The target is a Cyanovirin-N domain-containing protein from Sordariomycetes.

Target sequence: MKSSGLISTLMAAALLPAAQATWCQFFYDDHCSNSASGSTNFDCANNNIFPNNGGYVKCHRTKANHQACQVHRCPDGSCTTGKTYNVLADESCINLEGAGPYYQLHIS

Starting minibinder sequence: LPLNLKNPTEEDRRRAARFREALRATGTADAAAAATGDPDVGETIKKGFNTDSPKFLSHAEEFFEDYIAELQ

The predicted pose of the binder on its target:
């Protein structure tokens, strides 16, 4: 009767510490109501480049810290050019003045 | 391995071309992944785009057209 429940608890606890981040979602409209990214929340600490055609962005944090996310709209996948926006993690809907076609995020 | 968006290889572009054709034939990213045996290409477009949007296939097609164009 030993250990099975405790081991399950430990595995669940090991998964929880990875959840703290600033997250962004992308939208087609200026009210951020028509999702371009669906169920995906992009972690601002994850600098992988990804394709998306949304022209509006909304970012949030899971804690009370009011961080920002640098949102880089790139004309190609190298992300060496393009515009960068400092987007507050306060769920404001921000116009990116164009729609992707690639994005890269940095936590600010 | 996921498609390399920053420094695409010739093989990455051929993988994308095969997936594009399978996507056209099947209509969904999951069916195209099964048909090609390449789920990593499918995950790139599913994570990037809203799969529930009526614009999903057109945006995936635009991505593939741009990504593959340097193959020629």
């Amino acid at each position: 009767m030993k250990s099975s429940g405790l081991i399950s608890t430990l595995m669940a606890a090991a998964l929880l510490p990875a959840a703290q981040a600033t997250w962004c979602q992308f939208f087609y409209d200026d009210h951020c109501s028509n999702s371009a990214s669906g169920s995906t929340n992009f972690d601002c600490a994850n600098n992988n480049i990804f394709p998306n055609n949304g022209g509006y962005v909304k970012c949030h944090r899971t804690k009370a810290n009011h961080q920002a996310c640098q949102v880089h709209r790139c004309p190609d996948g190298s992300c060496t050019t393009g515009k960068t926006y400092n987007v507050l993690a306060d769920e404001s809907c921000i116009n990116l003045e164009g729609a992707g076609p690639y994005y890269q995020l940095h936590i600010s | 391995l996921p498609l390399n968006l920053k420094n695409p290889t010739e093989e990455d572009r051929r993988r994308a071309a095969r997936f594009r054709e399978a996507l056209r034939a099947t209509g969904t990213a999951d069916a195209a992944a099964a048909a090609t045996g390449d789920p990593d290409v499918g995950e790139t477009i599913k994570k990037g785009f809203n799969t529930d949007s009526p614009k999903f296939l057109s945006h995936a097609e635009e991505f593939f057209e741009d990504y593959i164009a340097e193959l020629q």

All structures and binding outcomes described here are computed predictions, not measurements.

## Variant 1: F49S

Q: The binder's loop residue Phe49 rests against target Pro51, Asn52 and Asn53. Does F49S improve predicted binding?

A: No, it is a regression, and the starting design remains the running best. The variant cannot be placed confidently on the target. Serine is probably too small and polar to replace the ring's broad packing surface.

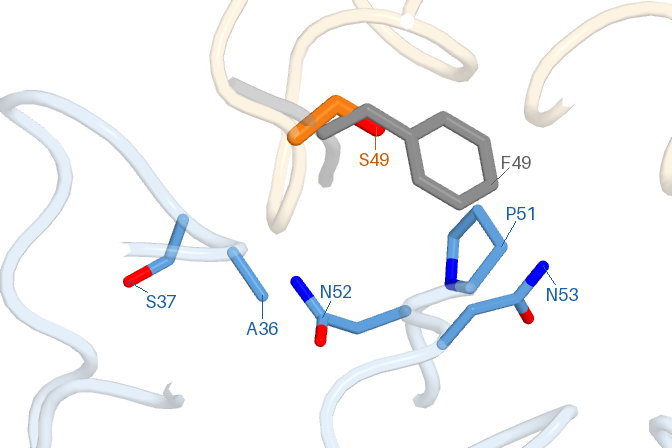
F49S laid onto the earlier pose, with the old side chain gray, the new one orange, and target Ala36, Ser37, Pro51, Asn52 and Asn53 blue. In every panel, a dashed line is a polar contact in that particular model; the text goes by what most predictions agree on, which may be fewer bonds.

## Variant 2: F49K

Q: F49K puts lysine in place of the same binder ring, beside target Pro51, Asn52 and Asn53. Is the binder predicted to be stickier?

A: No, less sticky, so Phe49 stays. No reliable bound arrangement emerges. Lysine has length, but a flexible, charged chain is likely a poor stand-in for a flat, nonpolar face against proline.

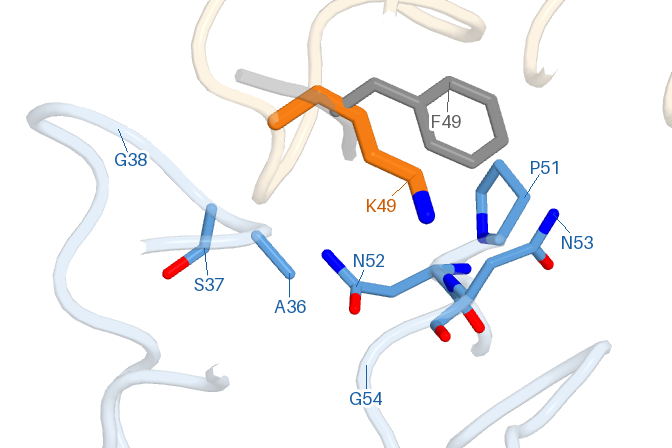
F49K overlaid on the earlier pose, with target Ala36 to Gly38 and Pro51 to Gly54.

## Variant 3: F63V

Q: Phe63, in the binder's fourth helix, contacts target Pro51 and Tyr102. Is the F63V variant a stronger predicted binder than the running best?

A: No, weaker, and it is set aside. Its position on the target is uncertain. Valine is still hydrophobic, which suggests that this site also needs the reach or aromatic shape of phenylalanine.

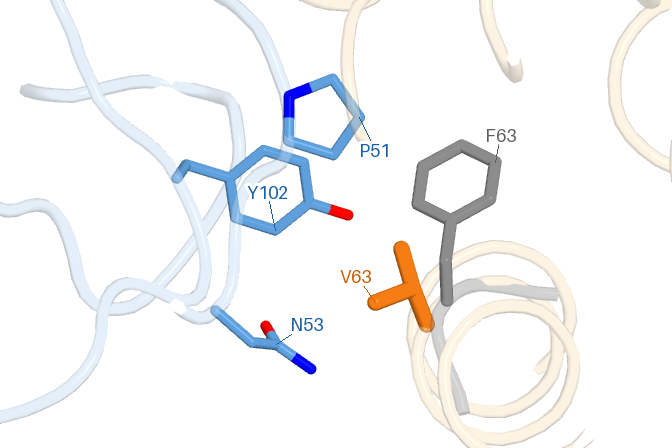
F63V laid onto the earlier pose, beside target Pro51, Asn53 and Tyr102.

## Variant 4: N50D

Q: The binder's loop residue Asn50 hydrogen-bonds to the backbone of target Ser35, pairs backbone to backbone with Ala36, and lies along Ala36, Ser37 and Gly38. Would N50D be expected to bind any differently from the running best?

A: Yes, more weakly, so Asn50 is retained. The modelled complex is too uncertain to assign contacts. Aspartate has a similar shape but lacks the amide's hydrogen-bond donor, and its charge may sit badly near backbone carbonyls.

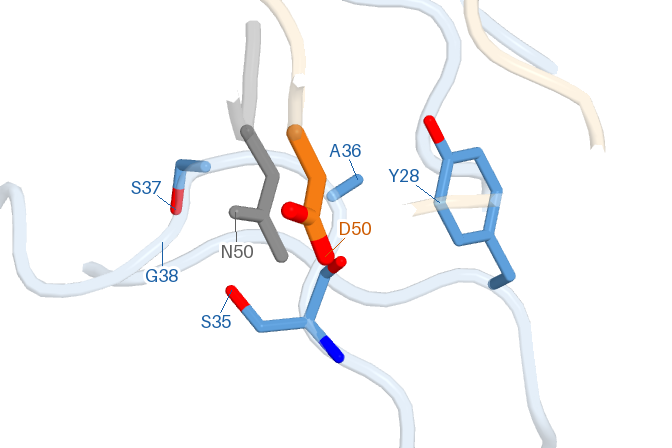
N50D with target Tyr28 and Ser35 to Gly38.

## Variant 5: H59E

Q: His59, in the binder's fourth helix, hydrogen-bonds to target Tyr28 and packs against both Tyr28 and Asn53. Is predicted binding preserved, improved or reduced following H59E?

A: Greatly improved, and this variant becomes the running best. Glu59 keeps the packing and hydrogen-bonds to both target residues, while binder Glu62 loses its bond to Asn53. A carboxylate can accept hydrogen bonds from a tyrosine hydroxyl and an asparagine amide at once, so it may anchor the helix by bridging these target loops.

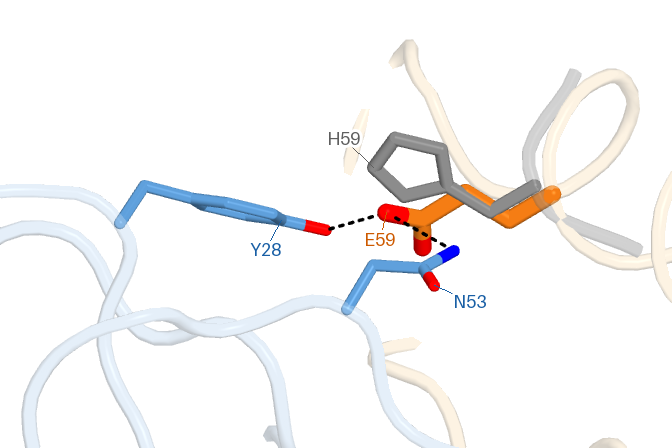
H59E with target Tyr28 and Asn53.

## Variant 6: K55W

Q: Lys55, also in the binder's fourth helix, leans on target Tyr28. With Glu59 now in place, could K55W boost predicted affinity?

A: No, it likely reduces binding sharply, and Lys55 stays. The variant finds no convincing fit. Although tryptophan could in principle stack with tyrosine, its rigid bulk may crowd the very residue that Glu59 engages. Losing the positive charge could also matter.

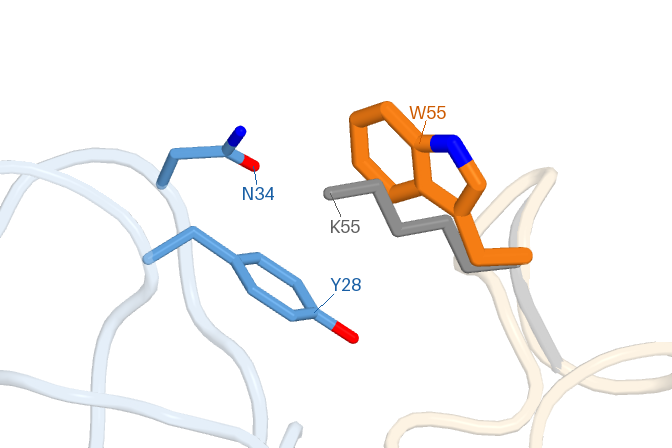
K55W with target Tyr28 and Asn34.

## Variant 7: L5F

Q: Leu5, in a loop near the binder's N-terminus, nestles against target Ile49, Phe50 and Tyr102. Does L5F represent an improvement in computed binding?

A: No, a regression, so the running best is unchanged. Phe5 still touches target Ile49 and Tyr102, but trades the Phe50 contact for one with Gly77. The larger, flatter side chain seems to fit this hydrophobic patch less well than leucine.

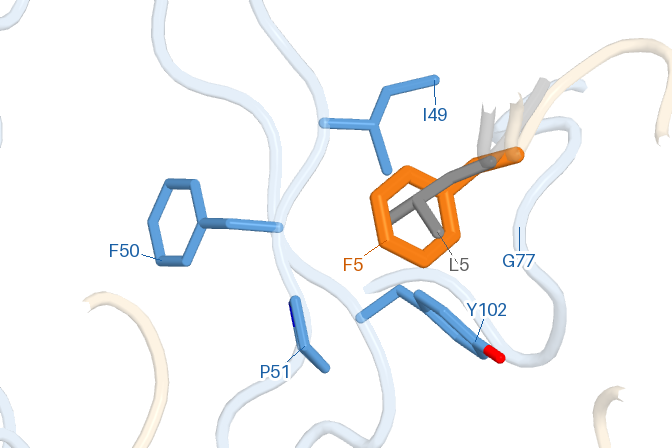
L5F with target Ile49, Phe50, Pro51, Gly77 and Tyr102.

## Variant 8: L5V

Q: L5V shortens the binder side chain that meets target Ile49, Phe50 and Tyr102. Is it expected to make the binder stickier?

A: No, far less sticky, and Leu5 is kept. There is no dependable picture of the complex. Valine branches closer to the backbone and probably cannot reach as far into the patch, so hydrophobicity alone appears insufficient.

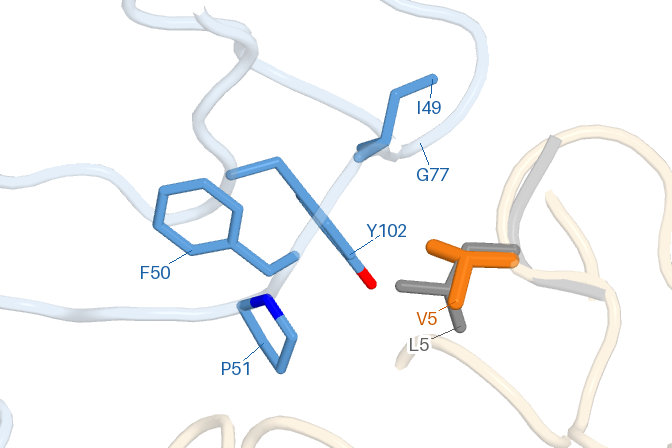
L5V overlaid on the earlier pose, with target Ile49, Phe50, Pro51, Gly77 and Tyr102.

## Variant 9: E59W

Q: Binder Glu59 packs against and hydrogen-bonds to target Tyr28 and Asn53. Is the E59W variant predicted to be a stronger binder than the running best?

A: No, much weaker, so it is discarded. Its binding geometry is unresolved. Tryptophan cannot accept hydrogen bonds as a carboxylate does, and its large ring may not fit between these partners.

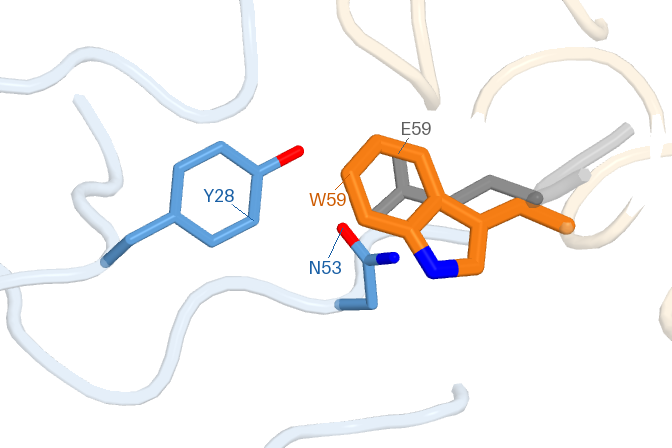
E59W with target Tyr28 and Asn53.

## Variant 10: F49V

Q: In the running best, the binder's loop residue Phe49 lies against target Pro51 and Asn52. Would F49V leave the modelled binder holding the target any differently?

A: Yes, far more weakly, and Phe49 remains. No trustworthy placement is found. Since serine, lysine and nonpolar valine all fall short, the ring's size and flatness probably matter here.

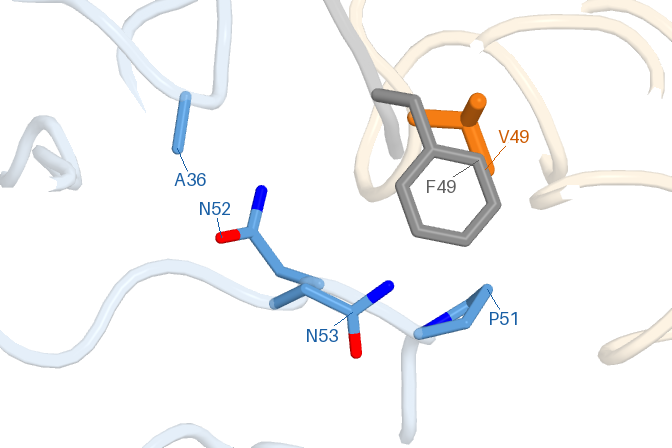
F49V with target Ala36, Pro51, Asn52 and Asn53.

## Variant 11: E59L

Q: E59L puts a nonpolar side chain where binder Glu59 bridges target Tyr28 and Asn53. Is computed binding preserved, improved or reduced?

A: Greatly reduced, so Glu59 stays. The variant has no well-defined position on the target. Leucine is close to glutamate in size but its side chain forms no hydrogen bonds, suggesting that polar chemistry is central to what Glu59 contributes.

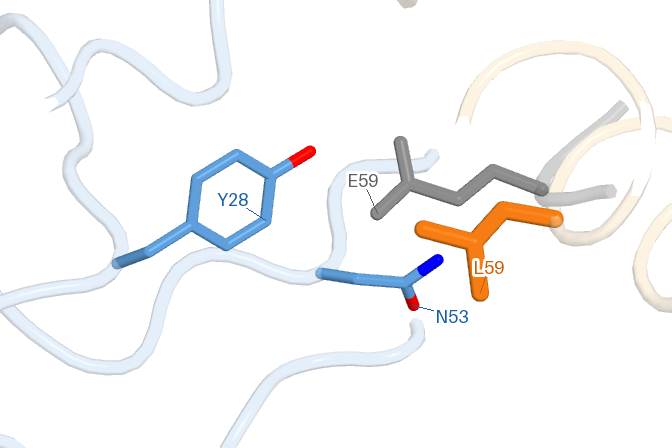
E59L laid onto the earlier pose, beside target Tyr28 and Asn53.

## Variant 12: T44I

Q: Thr44, in the binder's third helix, touches target Pro51. Could T44I raise predicted affinity?

A: Yes, it likely boosts binding, and the running best now carries H59E+T44I. Ile44 touches the same proline, so no new partner explains the gain. Isoleucine keeps threonine's branching while replacing the hydroxyl with a larger hydrocarbon group, which may cover the nonpolar ring better.

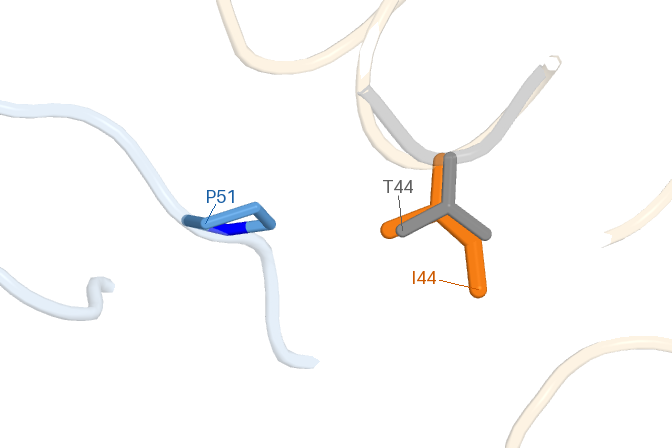
T44I with target Pro51.

## Variant 13: G48T

Q: Gly48, in the binder's third helix, hydrogen-bonds through its backbone to target Asn52. Does G48T improve modelled binding?

A: No, it is a large regression, and the substitution is dropped. The bound arrangement becomes uncertain. Glycine's lack of a side chain probably lets the backbone approach closely, whereas threonine may clash with the target or distort the local conformation.

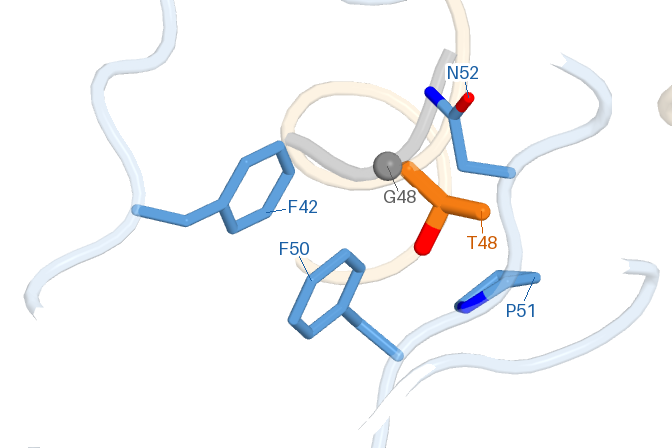
G48T overlaid on the earlier pose, with target Phe42, Phe50, Pro51 and Asn52.

## Variant 14: N50S

Q: Binder Asn50 follows the target loop from Ser35 to Gly38, hydrogen-bonding to the backbone at Ser35 and Ala36. Is N50S predicted to make the binder stickier?

A: No, much less sticky, so Asn50 is kept. Ser50 touches only target Ser37, and the hydrogen bonds disappear, even the one between backbones. Together with N50D, this suggests that asparagine's length and donor group both help seat the loop.

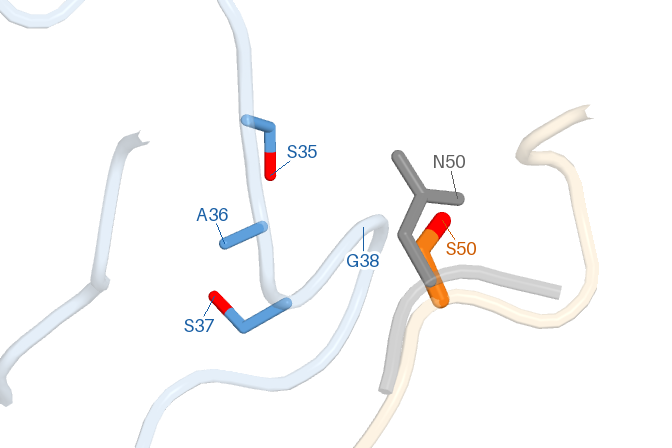
N50S with target Ser35, Ala36, Ser37 and Gly38.

## Variant 15: S53L

Q: The binder's loop residue Ser53 only grazes target Tyr28. Is the S53L variant expected to bind more strongly than the running best?

A: No, far more weakly, and Ser53 stays. The variant cannot be positioned reliably. So faint an original contact does not explain the loss; leucine may disturb the loop's shape just before the fourth helix.

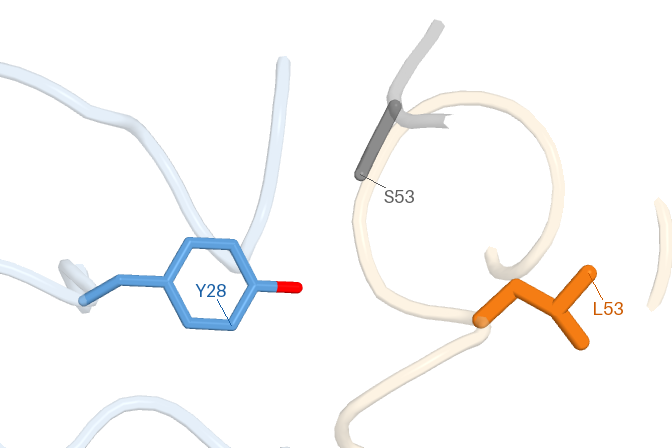
S53L laid onto the earlier pose, beside target Tyr28.

## Variant 16: L5A

Q: In the running best, the binder's loop residue Leu5 contacts target Ile49 and Tyr102. Would L5A change predicted binding?

A: Yes, it weakens it greatly, so Leu5 is retained. No clear binding mode emerges. Alanine presumably leaves the patch uncovered, and the valine and phenylalanine results likewise point to a preference for leucine's size and shape.

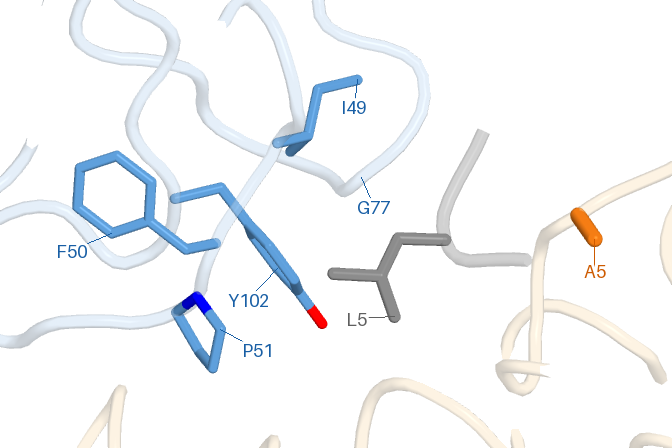
L5A overlaid on the earlier pose, with target Ile49, Phe50, Pro51, Gly77 and Tyr102.

## What the predictions favor

The best design overall is H59E+T44I, which has a confidently modelled interface and is predicted to bind far better than the starting design.

Final sequence: LPLNLKNPTEEDRRRAARFREALRATGTADAAAAATGDPDVGEIIKKGFNTDSPKFLSEAEEFFEDYIAELQ

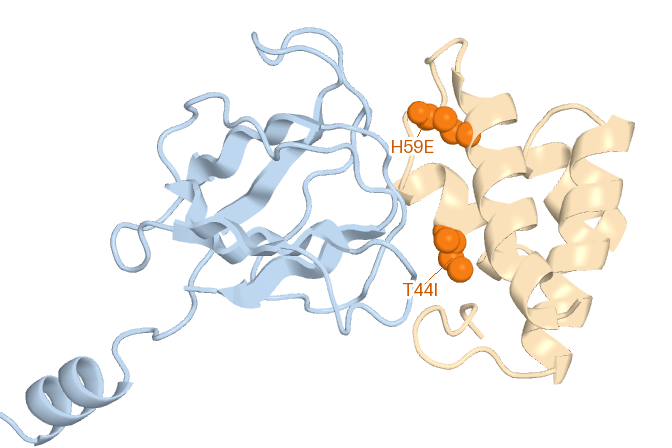
The final complex, with the target pale blue, the binder pale orange and the H59E+T44I side chains as orange spheres.

The predictions favor nonpolar cover for target Pro51, supplied by binder Ile44, Phe49 and Phe63, with the last also reaching Tyr102. Against target Ile49 and Tyr102, leucine at binder position 5 is preferred to both the smaller and the larger residues tried.

The polar side of the interface appears to need matched hydrogen bonds: an acceptor, glutamate, at binder position 59 for target Tyr28 and Asn53, and a neutral amide at position 50 for the target backbone around Ser35. The backbones of binder Lys47 and Gly48 add bonds to target Thr40 and Asn52, respectively, though position 47 is untested.

On the binder, the predictions argue against giving up the rings at positions 49 and 63, shortening or charging Asn50, putting a hydrophobic residue at 59, or adding bulk at Gly48, Ser53 or Lys55.